How can a nanobody's loops grip a surface of strands and loops where lysines and arginines lie among aromatic rings? That is the problem posed by this site on a DUF2693 domain-containing protein from Gualtarvirus.

Target sequence: MELTDTQYIHIRELLRATLKSDTCKVVFIKADGTERIIRCTLDFDIIPEEHYPQTNQEQIIESNDKLKRTAIRVFDVDSLGWRSFKPETVVSINGIKTKDLGIF

Starting nanobody: EVQLVESGGGLVRAGGSLRLSCAASLRPFSVIIDEMGWFRQDPGKEREFVAAIDMESGRTSYPDSVKGRFTISKDNARNAVYLQMNNLKPEDTAVYYCAVSLYDLRDIGDVDYWGQGTQVTVSS

Folding the sequences together gives this model.
Amino acid sequence: MELTDTQYIHIRELLRATLKSDTCKVVFIKADGTERIIRCTLDFDIIPEEHYPQTNQEQIIESNDKLKRTAIRVFDVDSLGWRSFKPETVVSINGIKTKDLGIF
Amino acid sequence: EVQLVESGGGLVRAGGSLRLSCAASLRPFSVIIDEMGWFRQDPGKEREFVAAIDMESGRTSYPDSVKGRFTISKDNARNAVYLQMNNLKPEDTAVYYCAVSLYDLRDIGDVDYWGQGTQVTVSS
Repeated sequence: MELTDTQYIHIRELLRATLKSDTCKVVFIKADGTERIIRCTLDFDIIPEEHYPQTNQEQIIESNDKLKRTAIRVFDVDSLGWRSFKPETVVSINGIKTKDLGIF
Repeated sequence: EVQLVESGGGLVRAGGSLRLSCAASLRPFSVIIDEMGWFRQDPGKEREFVAAIDMESGRTSYPDSVKGRFTISKDNARNAVYLQMNNLKPEDTAVYYCAVSLYDLRDIGDVDYWGQGTQVTVSS
């Protein structure tokens, strides 16, 4: 489903807020149509210090242009490394489908 | 920081072959490379998608312009990819850029890290 800019911003903000508070199970769809499932977080109390960004280019900085549709970079707790996914491709977070989040 | 080192470009006659290589150098900051691939650019034009490979599944993608002539492959131990370019044509002449994505790799907006580029020139 194609998102309006307002819906996109709200979904992105909700996902980031949820990720900052806990480890989350995120299900998203890759461009080839396959599902990916990752256990991930943006909570730096959970992320091991050895995996913290080490340079300015490695820092996780949210774009000032909220209409620029960029991927969310998250820490995968099973693989112990940083991954990305696009908010508009997320099917569910913690078992809650994005269509059921009351943003649409 | 992810640094990409390309090699294998050069001059070749039409109908010939070249093999490009790209290796990713990772610092202790642990990114997981999801897809790697190649774009190319003619002077004055935007970069054009050439090939991508999913570093976990091995699934590949190509535009119609190179399908059947170019093959991308990977070496996960080295975080490296290779582009075998066969039956080269003058229109394949371009600067070829290695690209890395922490997600899908399909267009310019998907790229998280770029290489410096390597020139490929196909003469008639």

All structures and binding effects here are computed predictions, not experimental measurements. Numbering runs sequentially along each chain, not by an antibody scheme. Every mutation is in the binder.

## Variant 1

Q: What does V31→L do in CDR1?

A: It ranks about the same and is not kept. Valine grazes target W82 and leucine rests against it more fully, without a predicted benefit.

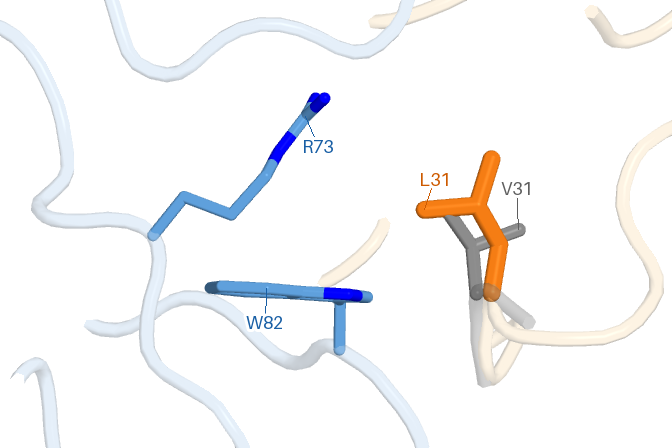
V31→L near target R73 and W82, with the old side chain gray, the new one orange and target residues blue. In every panel, a dashed line is a polar contact in that particular model; the text goes by what most predictions agree on, which may be fewer bonds.

## Variant 2

Q: How does D104→V in CDR3 fare?

A: It ranks far worse and is discarded. Aspartate lies against target K30 and A31, forming a salt bridge with the lysine and a hydrogen bond to the alanine's backbone. Valine's side chain can do neither, though its placement is too uncertain to interpret.

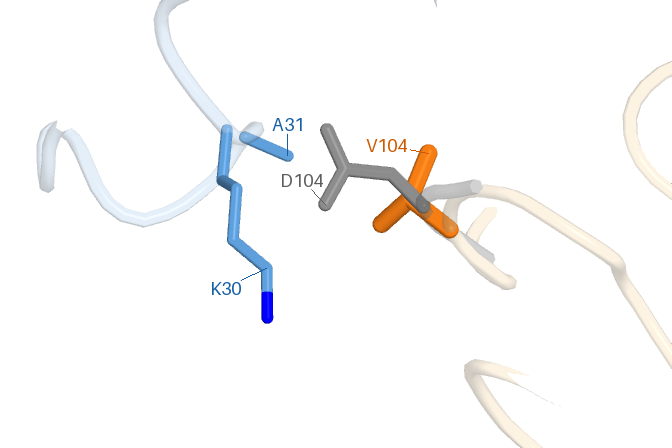
D104→V near target K30 and A31.

## Variant 3

Q: What follows from F29→Q in CDR1 with R59→S in CDR2?

A: The pair ranks better and becomes the running best. Phenylalanine lay against target Y52, P53, E58 and W82, whereas glutamine finds no lasting contact. Serine gives up arginine's salt bridge and only brushes target D32. These losses do not explain the gain, and neither mutation can be credited alone.

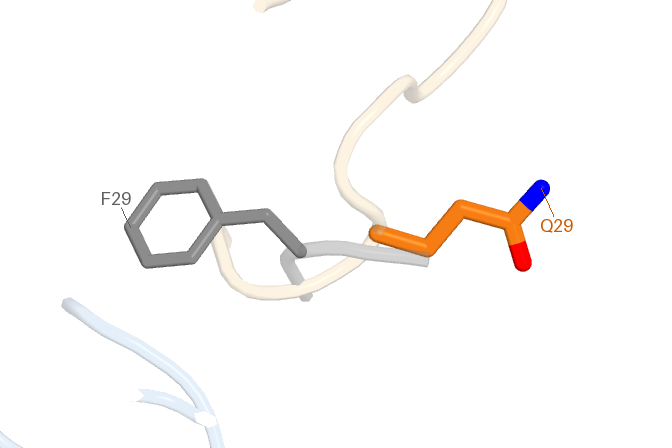
F29→Q, with the old binder overlaid on the new pose and no target residue close enough to draw.

## Variant 4

Q: What is the effect of Y103→T in CDR3?

A: A predicted gain, which is carried forward. Tyrosine touched target F28, K30, S84, F85 and K86, and hydrogen-bonded to T89 and the I29 backbone. Threonine keeps mainly the S84 contact, and binder L102 loses its backbone bond to that residue. The ring may have been an awkward fit, but the contacts alone do not account for the improvement.

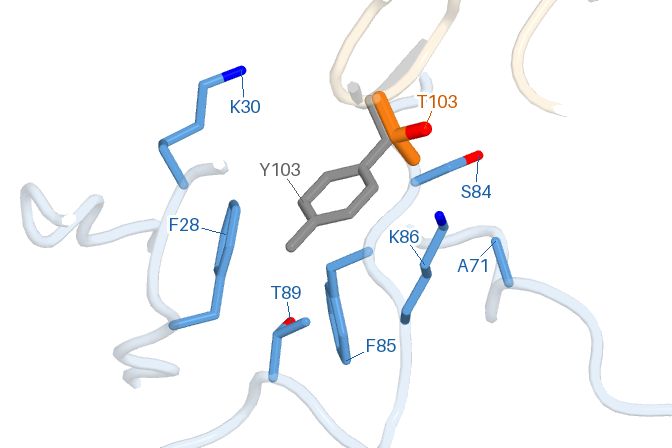
Y103→T among target F28, K30, S84, F85 and K86.

## Variant 5

Q: How does V31→L in CDR1 fare on this background?

A: This time it ranks better and joins the running best. Both side chains merely skim target R73 and W82, so contacts offer no explanation. The mutation's value apparently depends on the surrounding sequence.

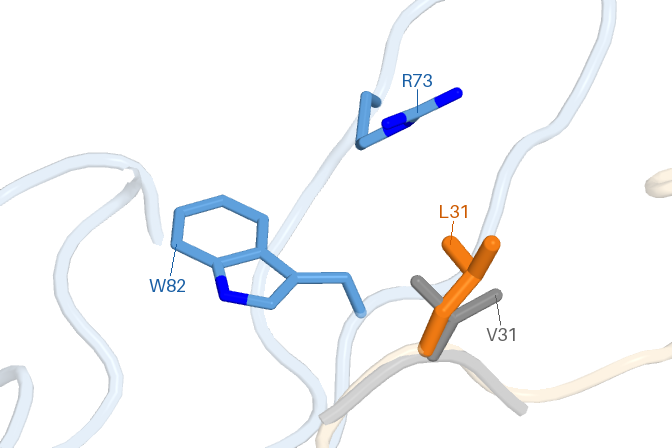
V31→L beside target R73 and W82.

## Variant 6

Q: What happens with D34→N in CDR1?

A: The variant is predicted to bind more weakly and is dropped. Salt bridges to target K30 and R36 give way to a hydrogen bond with K30. A neutral amide may be a poorer partner for these positive groups than a similarly sized carboxylate.

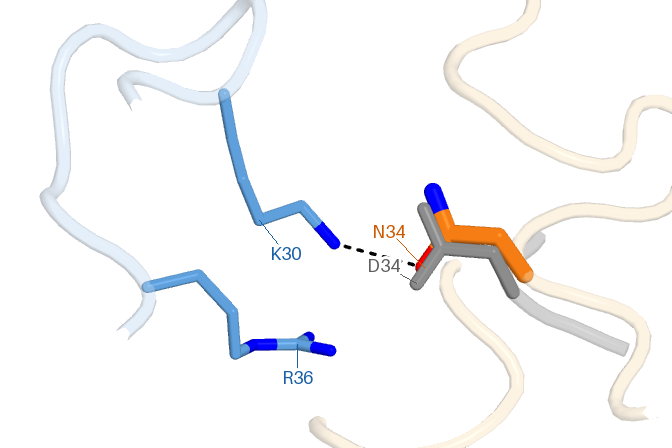
D34→N with target K30 and R36.

## Variant 7

Q: Where does S57→K in CDR2 rank?

A: Far lower, so serine stays. Serine scarcely reaches target R36, while lysine adds a salt bridge to target D32 and a hydrogen bond to target T34. A long, positive side chain near R36 may cost more than those bonds return.

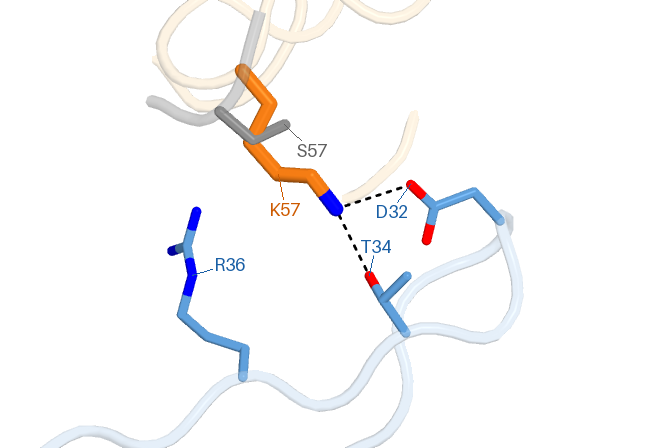
S57→K near target D32, T34 and R36.

## Variant 8

Q: What does D34→G do in CDR1?

A: It is predicted to be harmless, but is not adopted. The salt bridges to target K30 and R36 vanish, as does binder E35's bridge to K30. The backbone of binder T103 gains a hydrogen bond to K30, perhaps compensating. Lost charge alone therefore cannot explain asparagine's result.

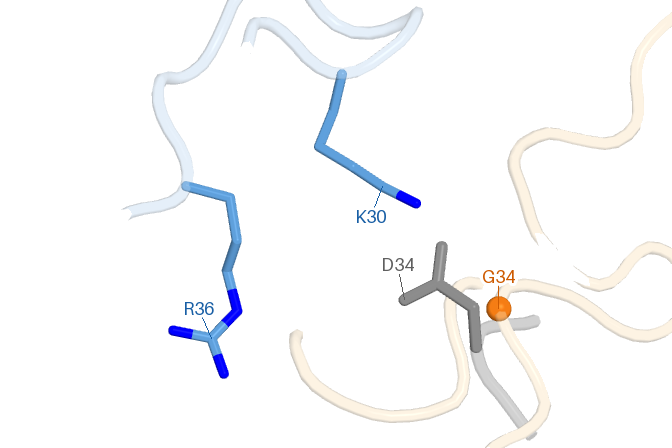
D34→G with target K30 and R36.

## Variant 9

Q: And D34→G together with G109→R in CDR3?

A: The ranking is essentially unchanged, as is the running best. Glycine 34 brings the same exchange of bonds around target K30, and binder S30 sits less snugly against target H51. Neither glycine nor arginine at 109 holds a contact with the target.

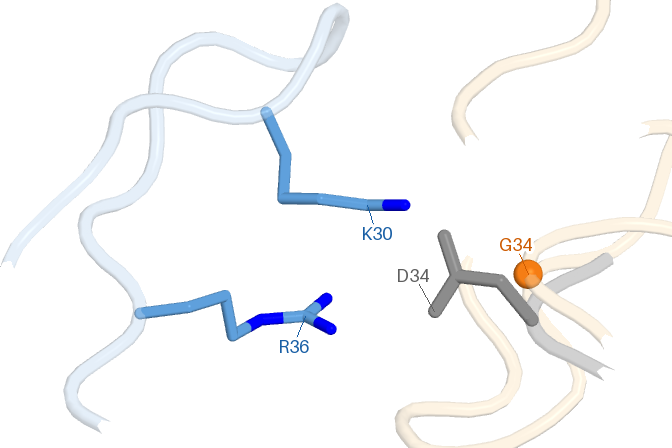
D34→G, from the double mutant, near target K30 and R36.

## Variant 10

Q: What comes of I32→L in CDR1?

A: A predicted loss, so isoleucine remains. Both isomers rest against target G81, W82 and R83 and pair backbones with W82. The contacts do not distinguish them, though isoleucine's β-branching may better support strand-like pairing.

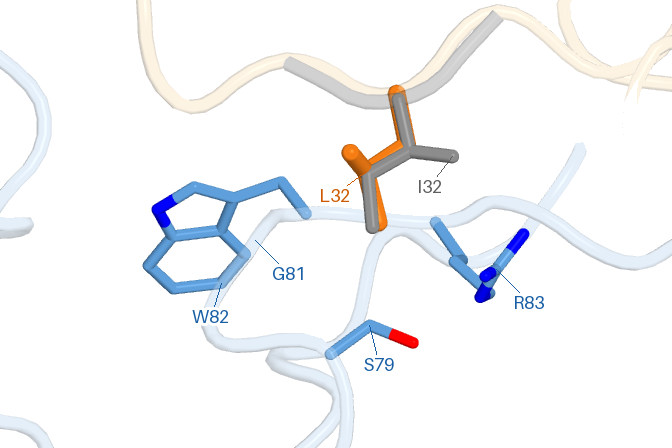
I32→L against target G81, W82 and R83.

## Variant 11

Q: How does D104→M in CDR3 compare?

A: It ranks far worse and is rejected. The pose shifts: methionine leaves target K30 and A31 for F28, R36, I38, R83 and F85, and pairs backbones with S84. Binder D34 and E35 lose their salt bridges to K30, and D54 its bridge to R36. Taken with valine's result, this suggests that aspartate anchors the arrangement.

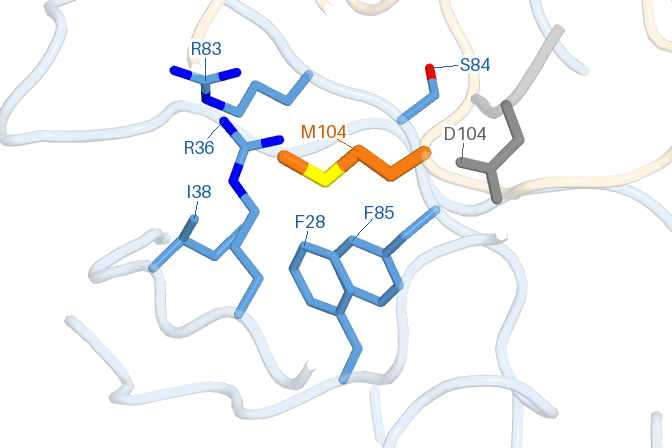
D104→M near target F28, R36, I38, R83, S84 and F85, with the old binder overlaid on the new pose.

## Variant 12

Q: What does S57→G in CDR2 change?

A: Little: it ranks about level and is not kept. Glycine, like serine, only grazes target R36, so the hydroxyl seems dispensable.

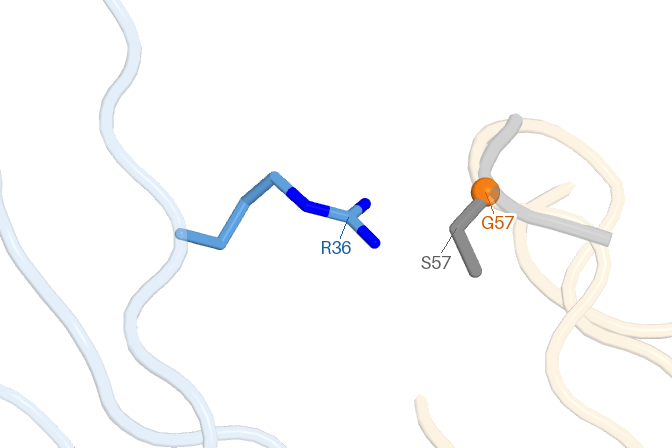
S57→G beside target R36.

## Variant 13

Q: How does D54→S in CDR2 turn out?

A: It is predicted to be harmful and is set aside. Aspartate bridges to target K30 and R36, whereas serine makes no stable contact, and binder E35 also releases K30. Binder P28 now meets target Q54 and binder L102 regains its backbone bond to S84, apparently without offsetting the lost charge pairing.

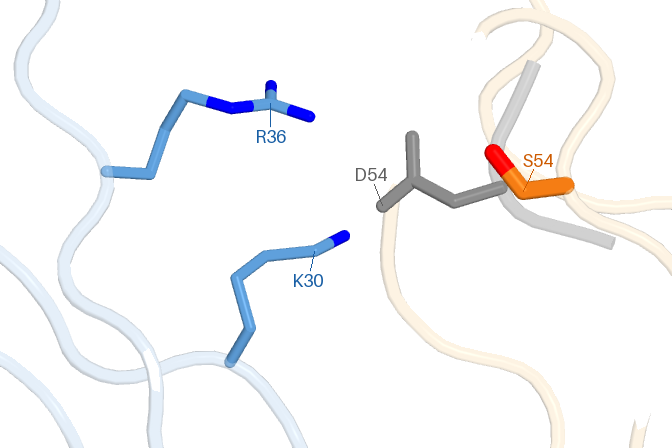
D54→S with target K30 and R36.

## Variant 14

Q: What is the result of I32→Q in CDR1?

A: Predicted binding is much weaker, and the mutation is dropped. Glutamine keeps the backbone pairing with target W82 and adds hydrogen bonds to S79 and R83, but no longer nestles against W82. Like leucine it lacks β-branching, and its polarity may add a further cost.

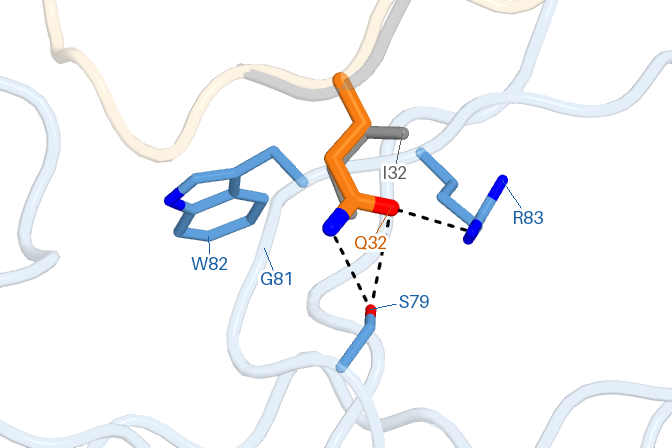
I32→Q among target S79, G81, W82 and R83.

## Variant 15

Q: How does L102→I in CDR3 rank?

A: Far below the running best, which stands. Leucine lightly touches target R73 and S84, and isoleucine sits more firmly against S84. That does not explain the loss; branching next to the backbone might strain the loop.

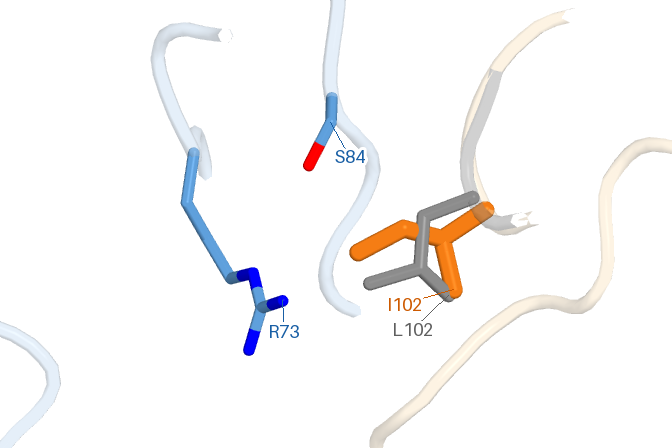
L102→I near target R73 and S84.

## Variant 16

Q: What do L31→F in CDR1 and S57→H in CDR2 do together?

A: They bring a large predicted loss and are not kept. Phenylalanine leans on target W82 more than leucine does, and histidine, like serine, just skims target R36. Binder D34 and E56 lose their salt bridges to R36. Added bulk may disturb that cluster, but neither mutation can be singled out.

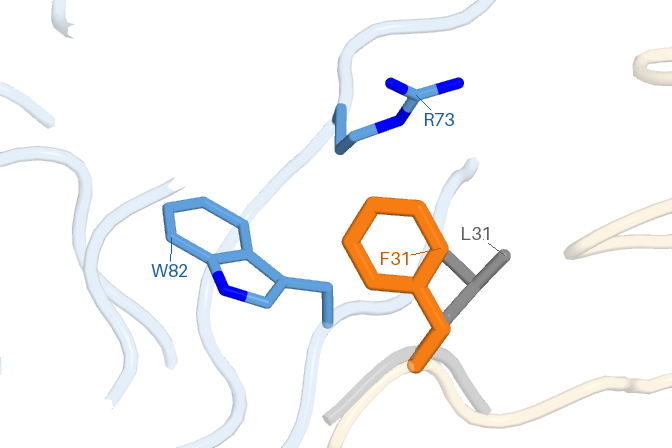
L31→F near target R73 and W82.

## Variant 17

Q: What happens with D34→W in CDR1?

A: It ranks much lower and is discarded. Tryptophan trades aspartate's salt bridges for contact with target F28, R36, I38 and R83 and a hydrogen bond to the S84 backbone. Binder D104 switches from target K30 to R36, which gains binder E35 but loses E56. Since glycine is tolerated, the likely problem is bulk rearranging the charge network.

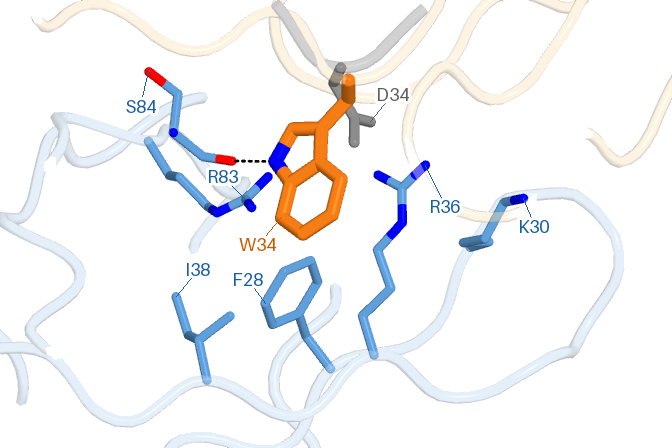
D34→W among target F28, K30, R36, I38, R83 and S84.

## Variant 18

Q: How do S30→D in CDR1 and D54→T in CDR2 fare?

A: The pair ranks far worse and is not adopted. Aspartate 30 keeps serine's hydrogen bond to target H51 and backbone pairing with W82, but loses the close fit against H51. Threonine 54 forfeits the salt bridges to target K30 and R36. This echoes D54→S, though the blame cannot be apportioned.

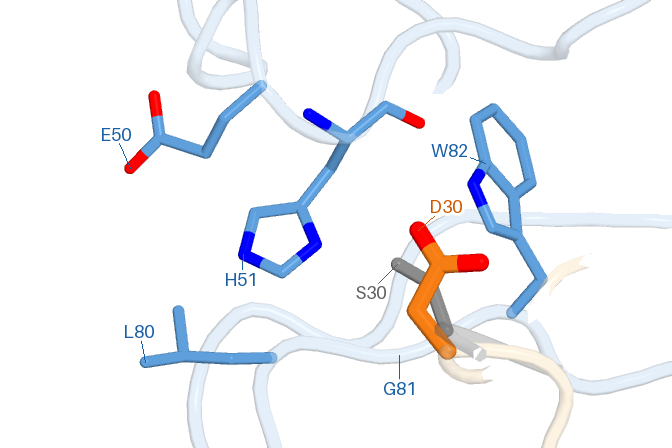
S30→D near target E50, H51 and W82.

## What the predictions favor

The best design overall is variant 5, carrying F29→Q, V31→L, R59→S and Y103→T. It ranks far better than the start, and its interface is predicted with confidence.

Final sequence: EVQLVESGGGLVRAGGSLRLSCAASLRPQSLIIDEMGWFRQDPGKEREFVAAIDMESGSTSYPDSVKGRFTISKDNARNAVYLQMNNLKPEDTAVYYCAVSLTDLRDIGDVDYWGQGTQVTVSS

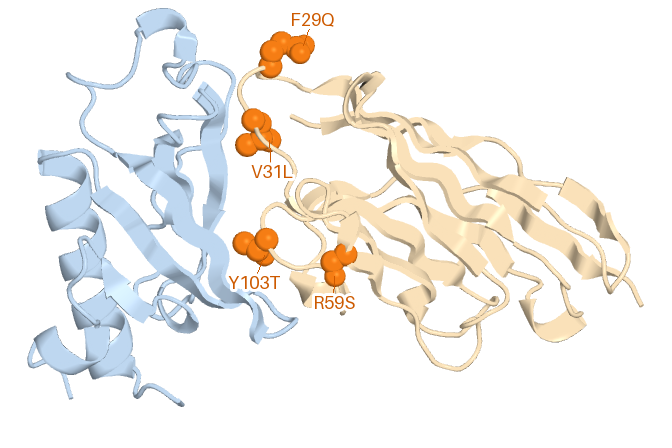
The final complex, with the target pale blue, the binder pale orange and side chains that differ from the start as orange spheres.

The predictions favor an acidic binder face against the target's basic residues. Binder D104 at target K30 and A31 appears especially important, followed by D54 at K30 and R36. Binder D34 joins this network, although glycine can replace it. Binder E35, E56 and D110 also form salt bridges, to target K30, R36/R83 and K86 respectively, but were not mutated.

In CDR1, binder S30 and I32 pair backbones with target W82, and position 32 prefers isoleucine to leucine or glutamine. Leucine is favored at binder positions 31 and 102, threonine over tyrosine at 103, and a small residue at 57.

The predictions disfavor hydrophobic replacements at 104, asparagine or tryptophan at 34, loss of the acid at 54, lysine at 57 and isoleucine at 102. Extra contacts are no goal in themselves: several variants add them and rank lower.